The surface of LolD covered by this binder centred on a leucine-rich helix and a neighbouring acidic loop, with arginines around them. LolD is the ATP-binding subunit of a bacterial lipoprotein-releasing transporter, and its partner here was an 87-residue helical minibinder. All structures were predicted, and each binding verdict was computed from them rather than measured.

Target sequence: MSHALPLEVRGLGYEVGGRRLLDGLGLVVSAGESVAVMGPSGSGKSTLLSILLGLVRPDTGSVVVAGSDVVALRGRRLTEHRRKHLGMVFQFGELLTELSPVENVALAALLDGTDRDRAYEDSRQLLDELGVPATDTATSDLSGGERQRVAVARALIGSPALLLADEPTGALDEAARDHVAETLFAVPAARGCGLLVVTHDPAVAHRADRVLHLEQGALAGAR

Starting binder: MTKKEKRQAKFELVLRLSKRFAKNPRLSLFFGPDPRELIRSLLRLNDDLLDEDEVEEIIEENEEEIEEFIEEVEEEEEEEEEEEEEE

Modelled complex:
């Protein structure tokens, strides 16, 4: 009996303007495993992530996340599945500056049905574990590295099977980049989730268990 | 600001955030598709301003605006389904 994988992509195809941006792409990410995807600008890395999130529909293929094919889901069911099983860290964090750091994280727990006191308790604990220091610091006053660690906390609070990250350190200086990358790549072992990171930075990519290259619509370079 | 004015300002912020979430797929990654529960959850944030009874009072006081928001979300979902079927 096979285990439900965080991610299993088979035969993924996507065409834009007559060009096959993705062409029969396959990818498996196991629980506890980290995978980095590299490739030149315009190779389809952001499109790949958008398809995995269910934001863009592929022309062919399947995307199975935690046992369900997200390509087959629509509307409320897609949103609920994504919220339950996926976490996402964007390059610029996408935090709500109207909310405090702990509120950014706790909102995700509240929407998942966690009661108020538990949501705040879990969120504070997770932020402490990820080294986000001041409880009184406004979200707009956080450093770029701190913003990304809050975004990681928000992505993790729901205990996802799969964590996705799109250039999570791309806007950071070298010291902040190293700290965020260390935090991020420690997650699979600590949580048993899968991690897929898209990045152009070899120093970040080589922290992953495997580094793959997106070329001519497919992934190569298994490690 | 009076207590009443603070509560109304909070509701207006919460409604504005809820509308942004409903219209933006990237933000929807962090909430479910239930508009009423999103509003309730946002009102529950800021752990020392409102108790649970006050959250429900604000919801009751603003029911008409909340129903309008829910209707807008439902209309947008129907339009998306029609566009997919008309292909």
């Amino acid at each position: 009996m096979s285990h439900a994988l965080p991610l299993e992509v088979r035969g993924l195809g996507y065409e834009v303007g007559g060009r096959r941006l993705l062409d029969g792409l396959g990818l498996v990410v196991s629980a506890g495993e980290s995978v980095a995807v590299m490739g030149p600008s315009g190779s389809g890395k952001s499109t790949l992530l958008s398809i995995l999130l269910g934001l863009v529909r592929p022309d062919t293929g399947s995307v199975v996340v935690a046992g369900s094919d997200v390509v087959a889901l629509r509307g409320r069911r897609l949103t609920e599945h994504r919220r339950k099983h996926l976490g996402m860290v964007f390059q610029f964090g996408e935090l709500l500056t109207e909310l405090s750091p702990v509120e950014n994280v706790a909102l995700a727990a509240l929407l998942d049905g966690t009661d108020r006191d538990r949501a705040y308790e879990d969120s504070r604990q997770l932020l402490d574990e990820l080294g986000v220091p001041a409880t009184d610091t406004a979200t707009s006053d956080l450093s770029g590295g701190e913003r990304q660690r809050v975004a990681v906390a928000r992505a993790l609070i729901g205990s996802p099977a799969l964590l996705l990250a799109d250039e999570p350190t791309g806007a950071l200086d070298e010291a902040a980049r190293d700290h965020v990358a260390e935090t991020l790549f420690a997650v699979p072992a600590a949580r048993g989730c899968g991690l897929l990171v898209v990045t152009h930075d070899p120093a970040v990519a080589h922290r992953a268990d495997r580094v793959l290259h997106l070329e001519q619509g497919a992934l190569a370079g298994a490690r | 600001m009076t207590k009443k004015e603070k509560r109304q300002a909070k509701f207006e912020l919460v409604l504005r955030l809820s509308k942004r979430f409903a219209k933006n797929p990237r933000l929807s990654l962090f909430f479910g598709p239930d508009p009423r529960e999103l509003i309730r959850s946002l009102l529950r944030l800021n752990d020392d301003l409102l108790d649970e009874d006050e959250v429900e009072e604000i919801i009751e006081e603003n029911e008409e605006e909340i129903e309008e928001f829910i209707e807008e979300v439902e209309e947008e979902e129907e339009e998306e389904e029609e566009e997919e079927e008309e292909e």

On the binder's first helix, L13, L17 and R20 gathered around target E98, while F21 met target L96 and L107. On the second, R26 paired with target E94 and F30 lay against target R154. The third ran along target L107, L110 and L111 towards R116 and Y120. This design was the initial reference, meaning the best so far, from which each variant was made and against which it was judged. Swaps always name binder residues.

For F31->Y/N46->L, predicted binding deteriorated relative to the reference. F31 had touched only target L111, whereas tyrosine also reached L107, A108 and R154, hydrogen bonding to R154 and the N104 backbone. In the loop after the third helix, leucine met target L99 but gave up the backbone hydrogen bonds that linked binder N46 to target E103 and Y120. That loss may have outweighed the tyrosine's new contacts.

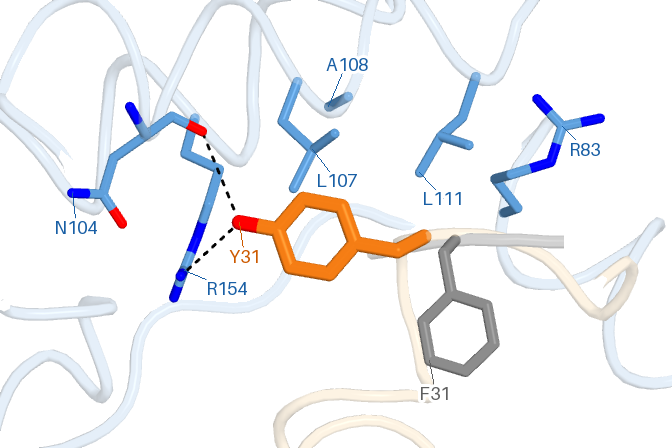
F31->Y near target N104, L111 and R154, with the old side chain gray, the new one orange and target residues blue. Only one of the repeated predictions is pictured each time, with dashes for its possible hydrogen bonds; the text counts only contacts that most of the models share.

The computed binding call for D34->E/S41->W was a large loss. The small S41 had fitted against target L110 and L111, and tryptophan kept only L111. Binder D34 had merely grazed target R76, and glutamate found no lasting partner. A bulky ring probably fitted poorly where the helices approached each other, though the swaps were not separated.

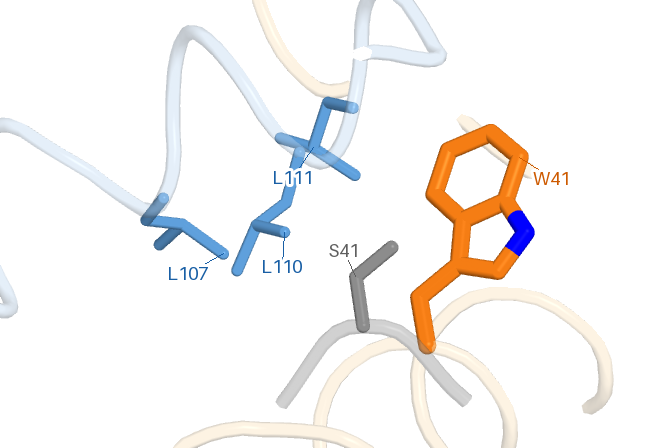
S41->W beside target L107, L110 and L111.

With L45->E/D47->Y, modelled binding deteriorated sharply. L45 had nestled among target L99, E103, L107, L110 and Y120, while binder D47 only brushed Y120. The variant could not be placed reliably, so its contacts were unknown. Burying a carboxylate among leucines, next to another glutamate, was a plausible cause.

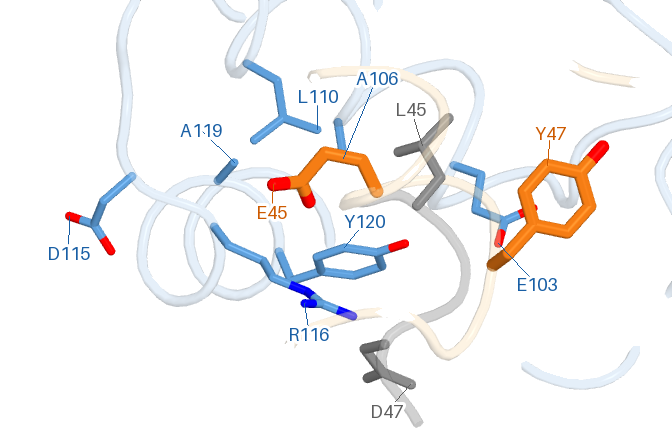
L45->E/D47->Y laid onto the reference pose, near target E103, L110 and Y120.

For R20->F/L50->F, predicted binding fell below the reference. R20's salt bridge to target E98 vanished, and the phenylalanine scarcely reached target L96. Binder position 50 kept its backbone hydrogen bond to target R116, a type of bond that needs no particular side chain. The lost charge pair was therefore the likelier explanation.

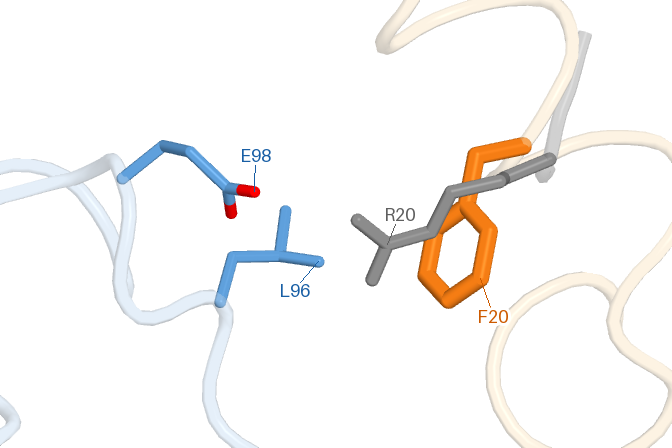
R20->F beside target L96 and E98.

The prediction for F30->Q/L38->E was a loss. F30's ring had rested on target R154, whereas glutamine made only glancing contacts there and nearby. Glutamate at binder position 38 still met target L111, but put a charge against a hydrocarbon side chain. Both swaps made nonpolar contacts polar, and either could have been costly.

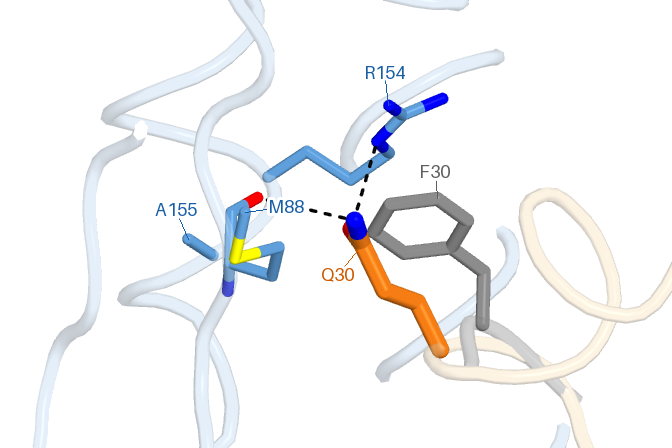
F30->Q among target M88, R154 and A155.

With F30->D/E52->K, computed binding weakened. Aspartate replaced the ring's contact with a salt bridge to target R154, while lysine on the fourth helix lost E52's bridge to target R116. Binder L13 also left target E98. A new charge pair apparently did not compensate, perhaps because stripping water from charged groups is expensive.

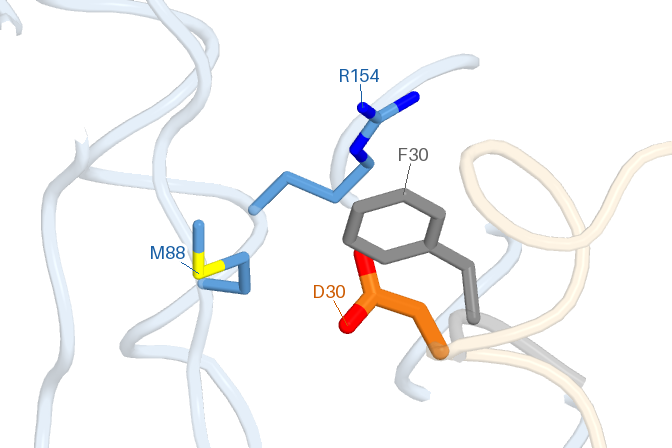
F30->D beside target M88 and R154.

For F31->L/S41->Y, predicted binding dropped far below the reference. Leucine lost F31's contact with target L111 and only skimmed T79 and R83. Tyrosine at binder position 41 kept target L111 but lost L110, just as tryptophan had. This again suggested crowding, although losing the ring at position 31 may have contributed.

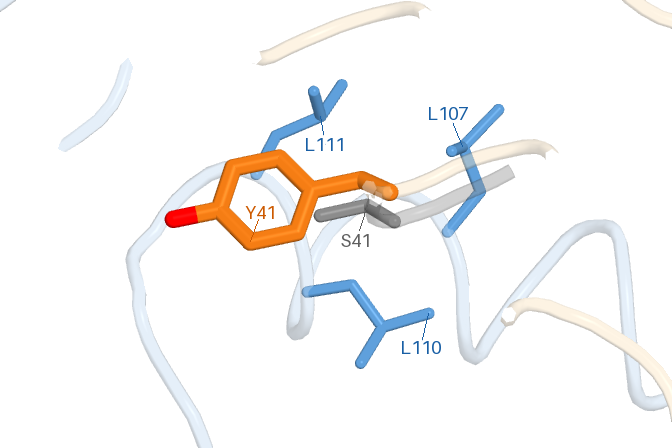
S41->Y facing target L107, L110 and L111.

The modelled binding call for L17->V/F30->Y was essentially no change. Valine kept target E98 and added L96. Tyrosine moved from target R154 to G87 and M88, hydrogen bonding to the M88 backbone. Elsewhere, binder L29 lost target F90 and binder E52 lost its salt bridge, so gains and losses may have cancelled. Neither swap was carried forward.

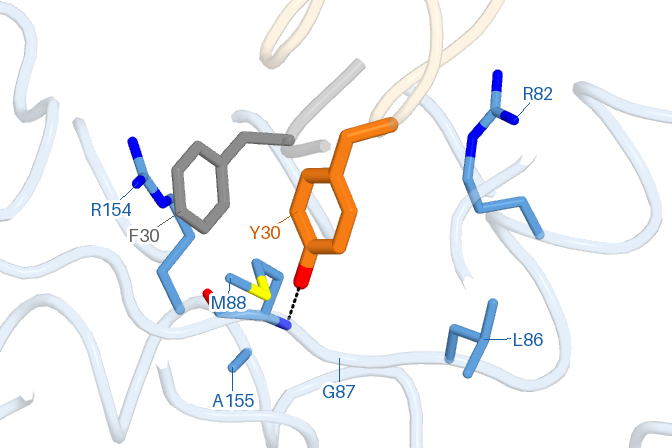
F30->Y near target G87, M88 and R154, with the old binder laid onto the new pose.

With L38->V/R44->M, expected binding held about steady. The shorter valine retained only a faint contact with target L111. Methionine, like R44, lay along target R116 and kept the backbone hydrogen bond, suggesting that the charge at binder position 44 was dispensable.

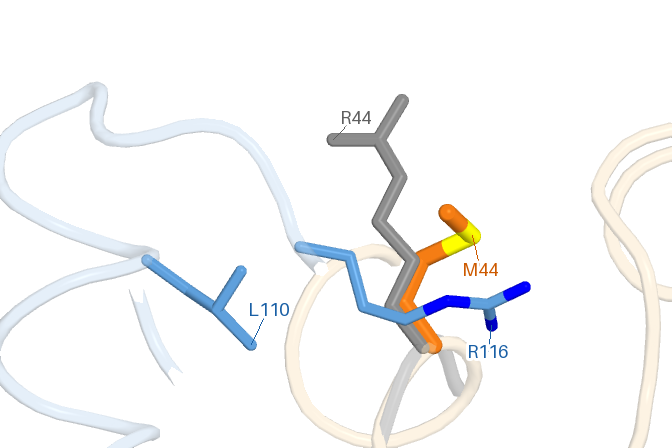
R44->M beside target L110 and R116.

For L42->A/L45->F, predicted binding deteriorated greatly, and no dependable bound arrangement emerged. L42 had covered target L107, which alanine would struggle to reach, and a rigid phenyl ring may not have fitted the hollow that binder L45 had filled. Being hydrophobic seemed insufficient for this pair without the matching shape.

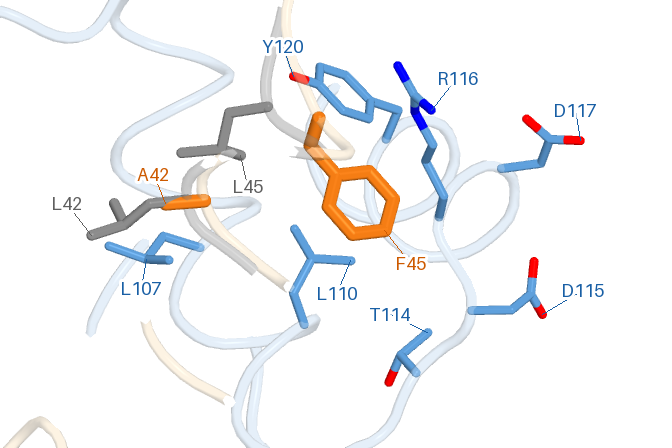
L42->A/L45->F laid onto the reference pose, near target L107, L110 and Y120.

The computed verdict on R44->K/D51->R was no appreciable change. Lysine preserved the backbone hydrogen bond to target R116 but no longer lay against it. Binder position 51 hardly touched R116 with either charge, which may explain why reversing it was tolerated.

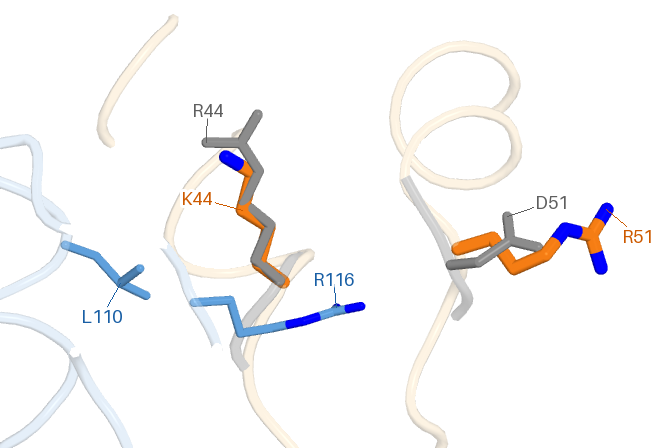
R44->K/D51->R near target L110 and R116.

With P25->L/S41->K, modelled binding fell steeply. Leucine maintained proline's contact with target L55, while lysine kept target L110 and lost L111. Binder L29, P33 and E52 also lost contacts. Every larger replacement for S41 had now accompanied a large predicted loss, pointing to limited room, although each came with a second swap.

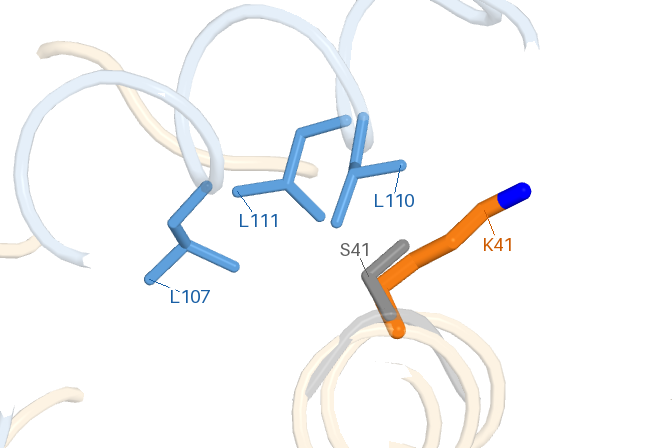
S41->K facing target L107, L110 and L111.

For L29->M/R44->N, predicted binding stayed roughly level with the reference. Methionine kept target L53 and R82, traded M88 and F90 for L55, and added a backbone hydrogen bond to R82. Asparagine still touched and hydrogen bonded to target R116. Both sites seemed accommodating, and the starting design remained the reference.

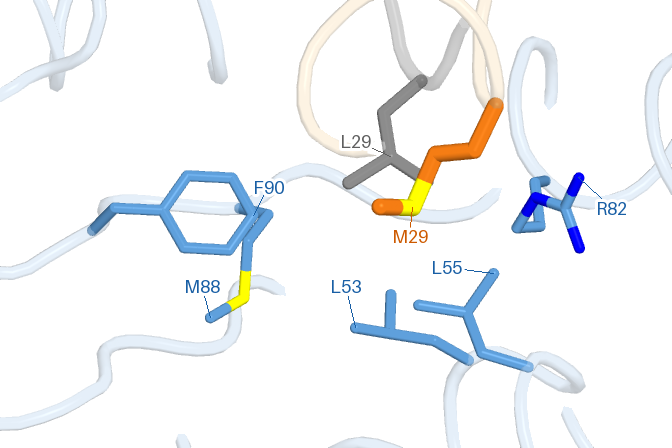
L29->M among target L53, L55, R82, M88 and F90.

The computed binding call for F30->V/F31->Y was a gain. Valine kept target R154 and added F90. Tyrosine again extended beyond target L111 to L107, A108 and R154, with hydrogen bonds to R154 and the N104 backbone. A ring tipped with a hydroxyl plausibly suited this partly oily, partly polar site. The same tyrosine had fared worse alongside N46->L, so either that partner hurt or valine helped, or both. This variant became the reference.

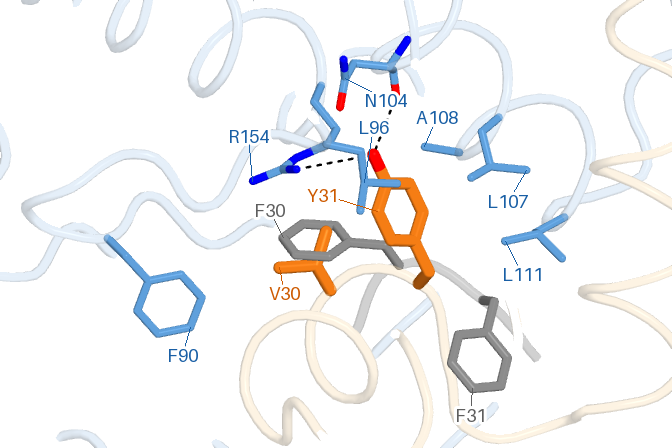
F30->V/F31->Y among target F90, N104, L107, L111 and R154.

With L17->V/G32->D, predicted binding improved over the new reference. Valine again added target L96 to its E98 contact. Binder G32 had only brushed target T79, whereas aspartate rested against it and formed a hydrogen bond. Binder N24 also gained a hydrogen bond to target E94, though some contacts slipped, including binder V30's with target R154. L17->V had earlier been part of a neutral pair, which hinted at a role for aspartate without isolating it. Both swaps were carried forward.

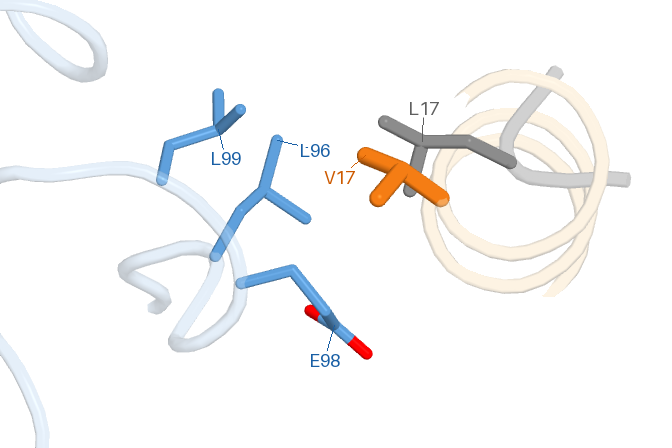
L17->V beside target L96, E98 and L99.

For R20->H/R44->K, expected binding persisted about unchanged. Histidine replaced the salt bridge to target E98 with a hydrogen bond and also touched L96. Unlike the earlier phenylalanine, it kept a polar link, which may have sufficed. Lysine lost the backbone hydrogen bond to target R116 and made only faint contacts. The swaps were not kept.

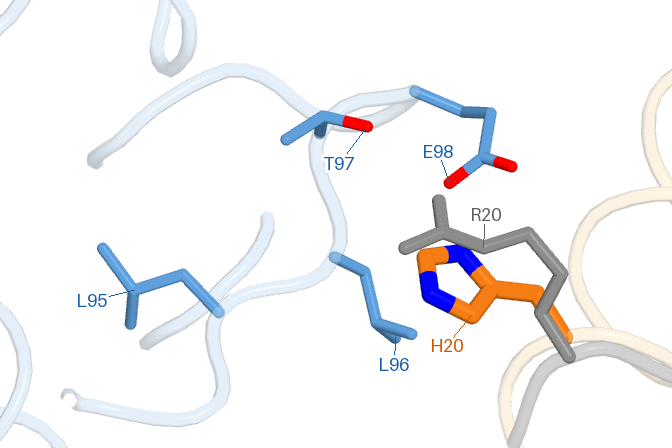
R20->H beside target L96 and E98.

The best design overall carried L17->V/F30->V/F31->Y/G32->D. It was predicted to bind far better than the start, with a confidently modelled interface.

Final binder: MTKKEKRQAKFELVLRVSKRFAKNPRLSLVYDPDPRELIRSLLRLNDDLLDEDEVEEIIEENEEEIEEFIEEVEEEEEEEEEEEEEE

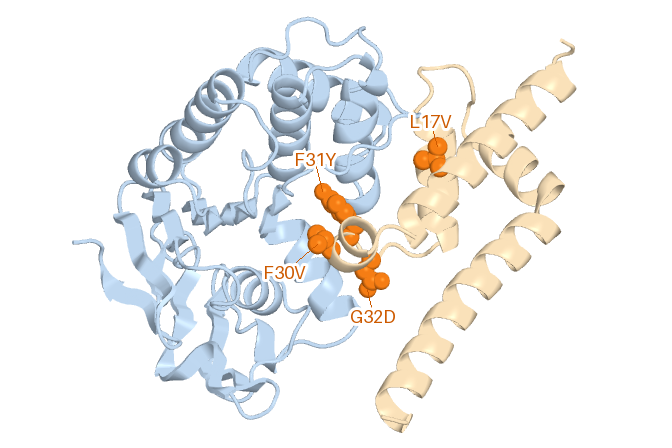
The whole final complex, with the target pale blue, the binder pale orange and side chains that differ from the start as orange spheres.

Taken together, the predictions favored a third helix fitted closely to the target's leucine patch. Binder L42 and L45 covered target L99 and L107, a small serine at position 41 faced target L110, and position 38 stayed nonpolar. On the second helix they favored valine at 30 together with tyrosine at 31, which in the final model met target F90, A108 and R154, followed by an aspartate at 32 bonded to target T79. The target's acidic loop was best served by polar partners, binder N24 and R26 for target E94 and arginine or histidine at 20 for target E98, with binder V17 against target L96.

Binder position 44 tolerated varied side chains, and position 29 accepted methionine. Because all swaps came in pairs, the cautions about single positions remained inferences. The predictions argued against bulk at 41, charge or an aromatic ring at 45, shrinking 42, glutamine or aspartate at 30, leucine at 31, an acid at 38, and nonpolar replacements that removed the polar links at 20 or 46.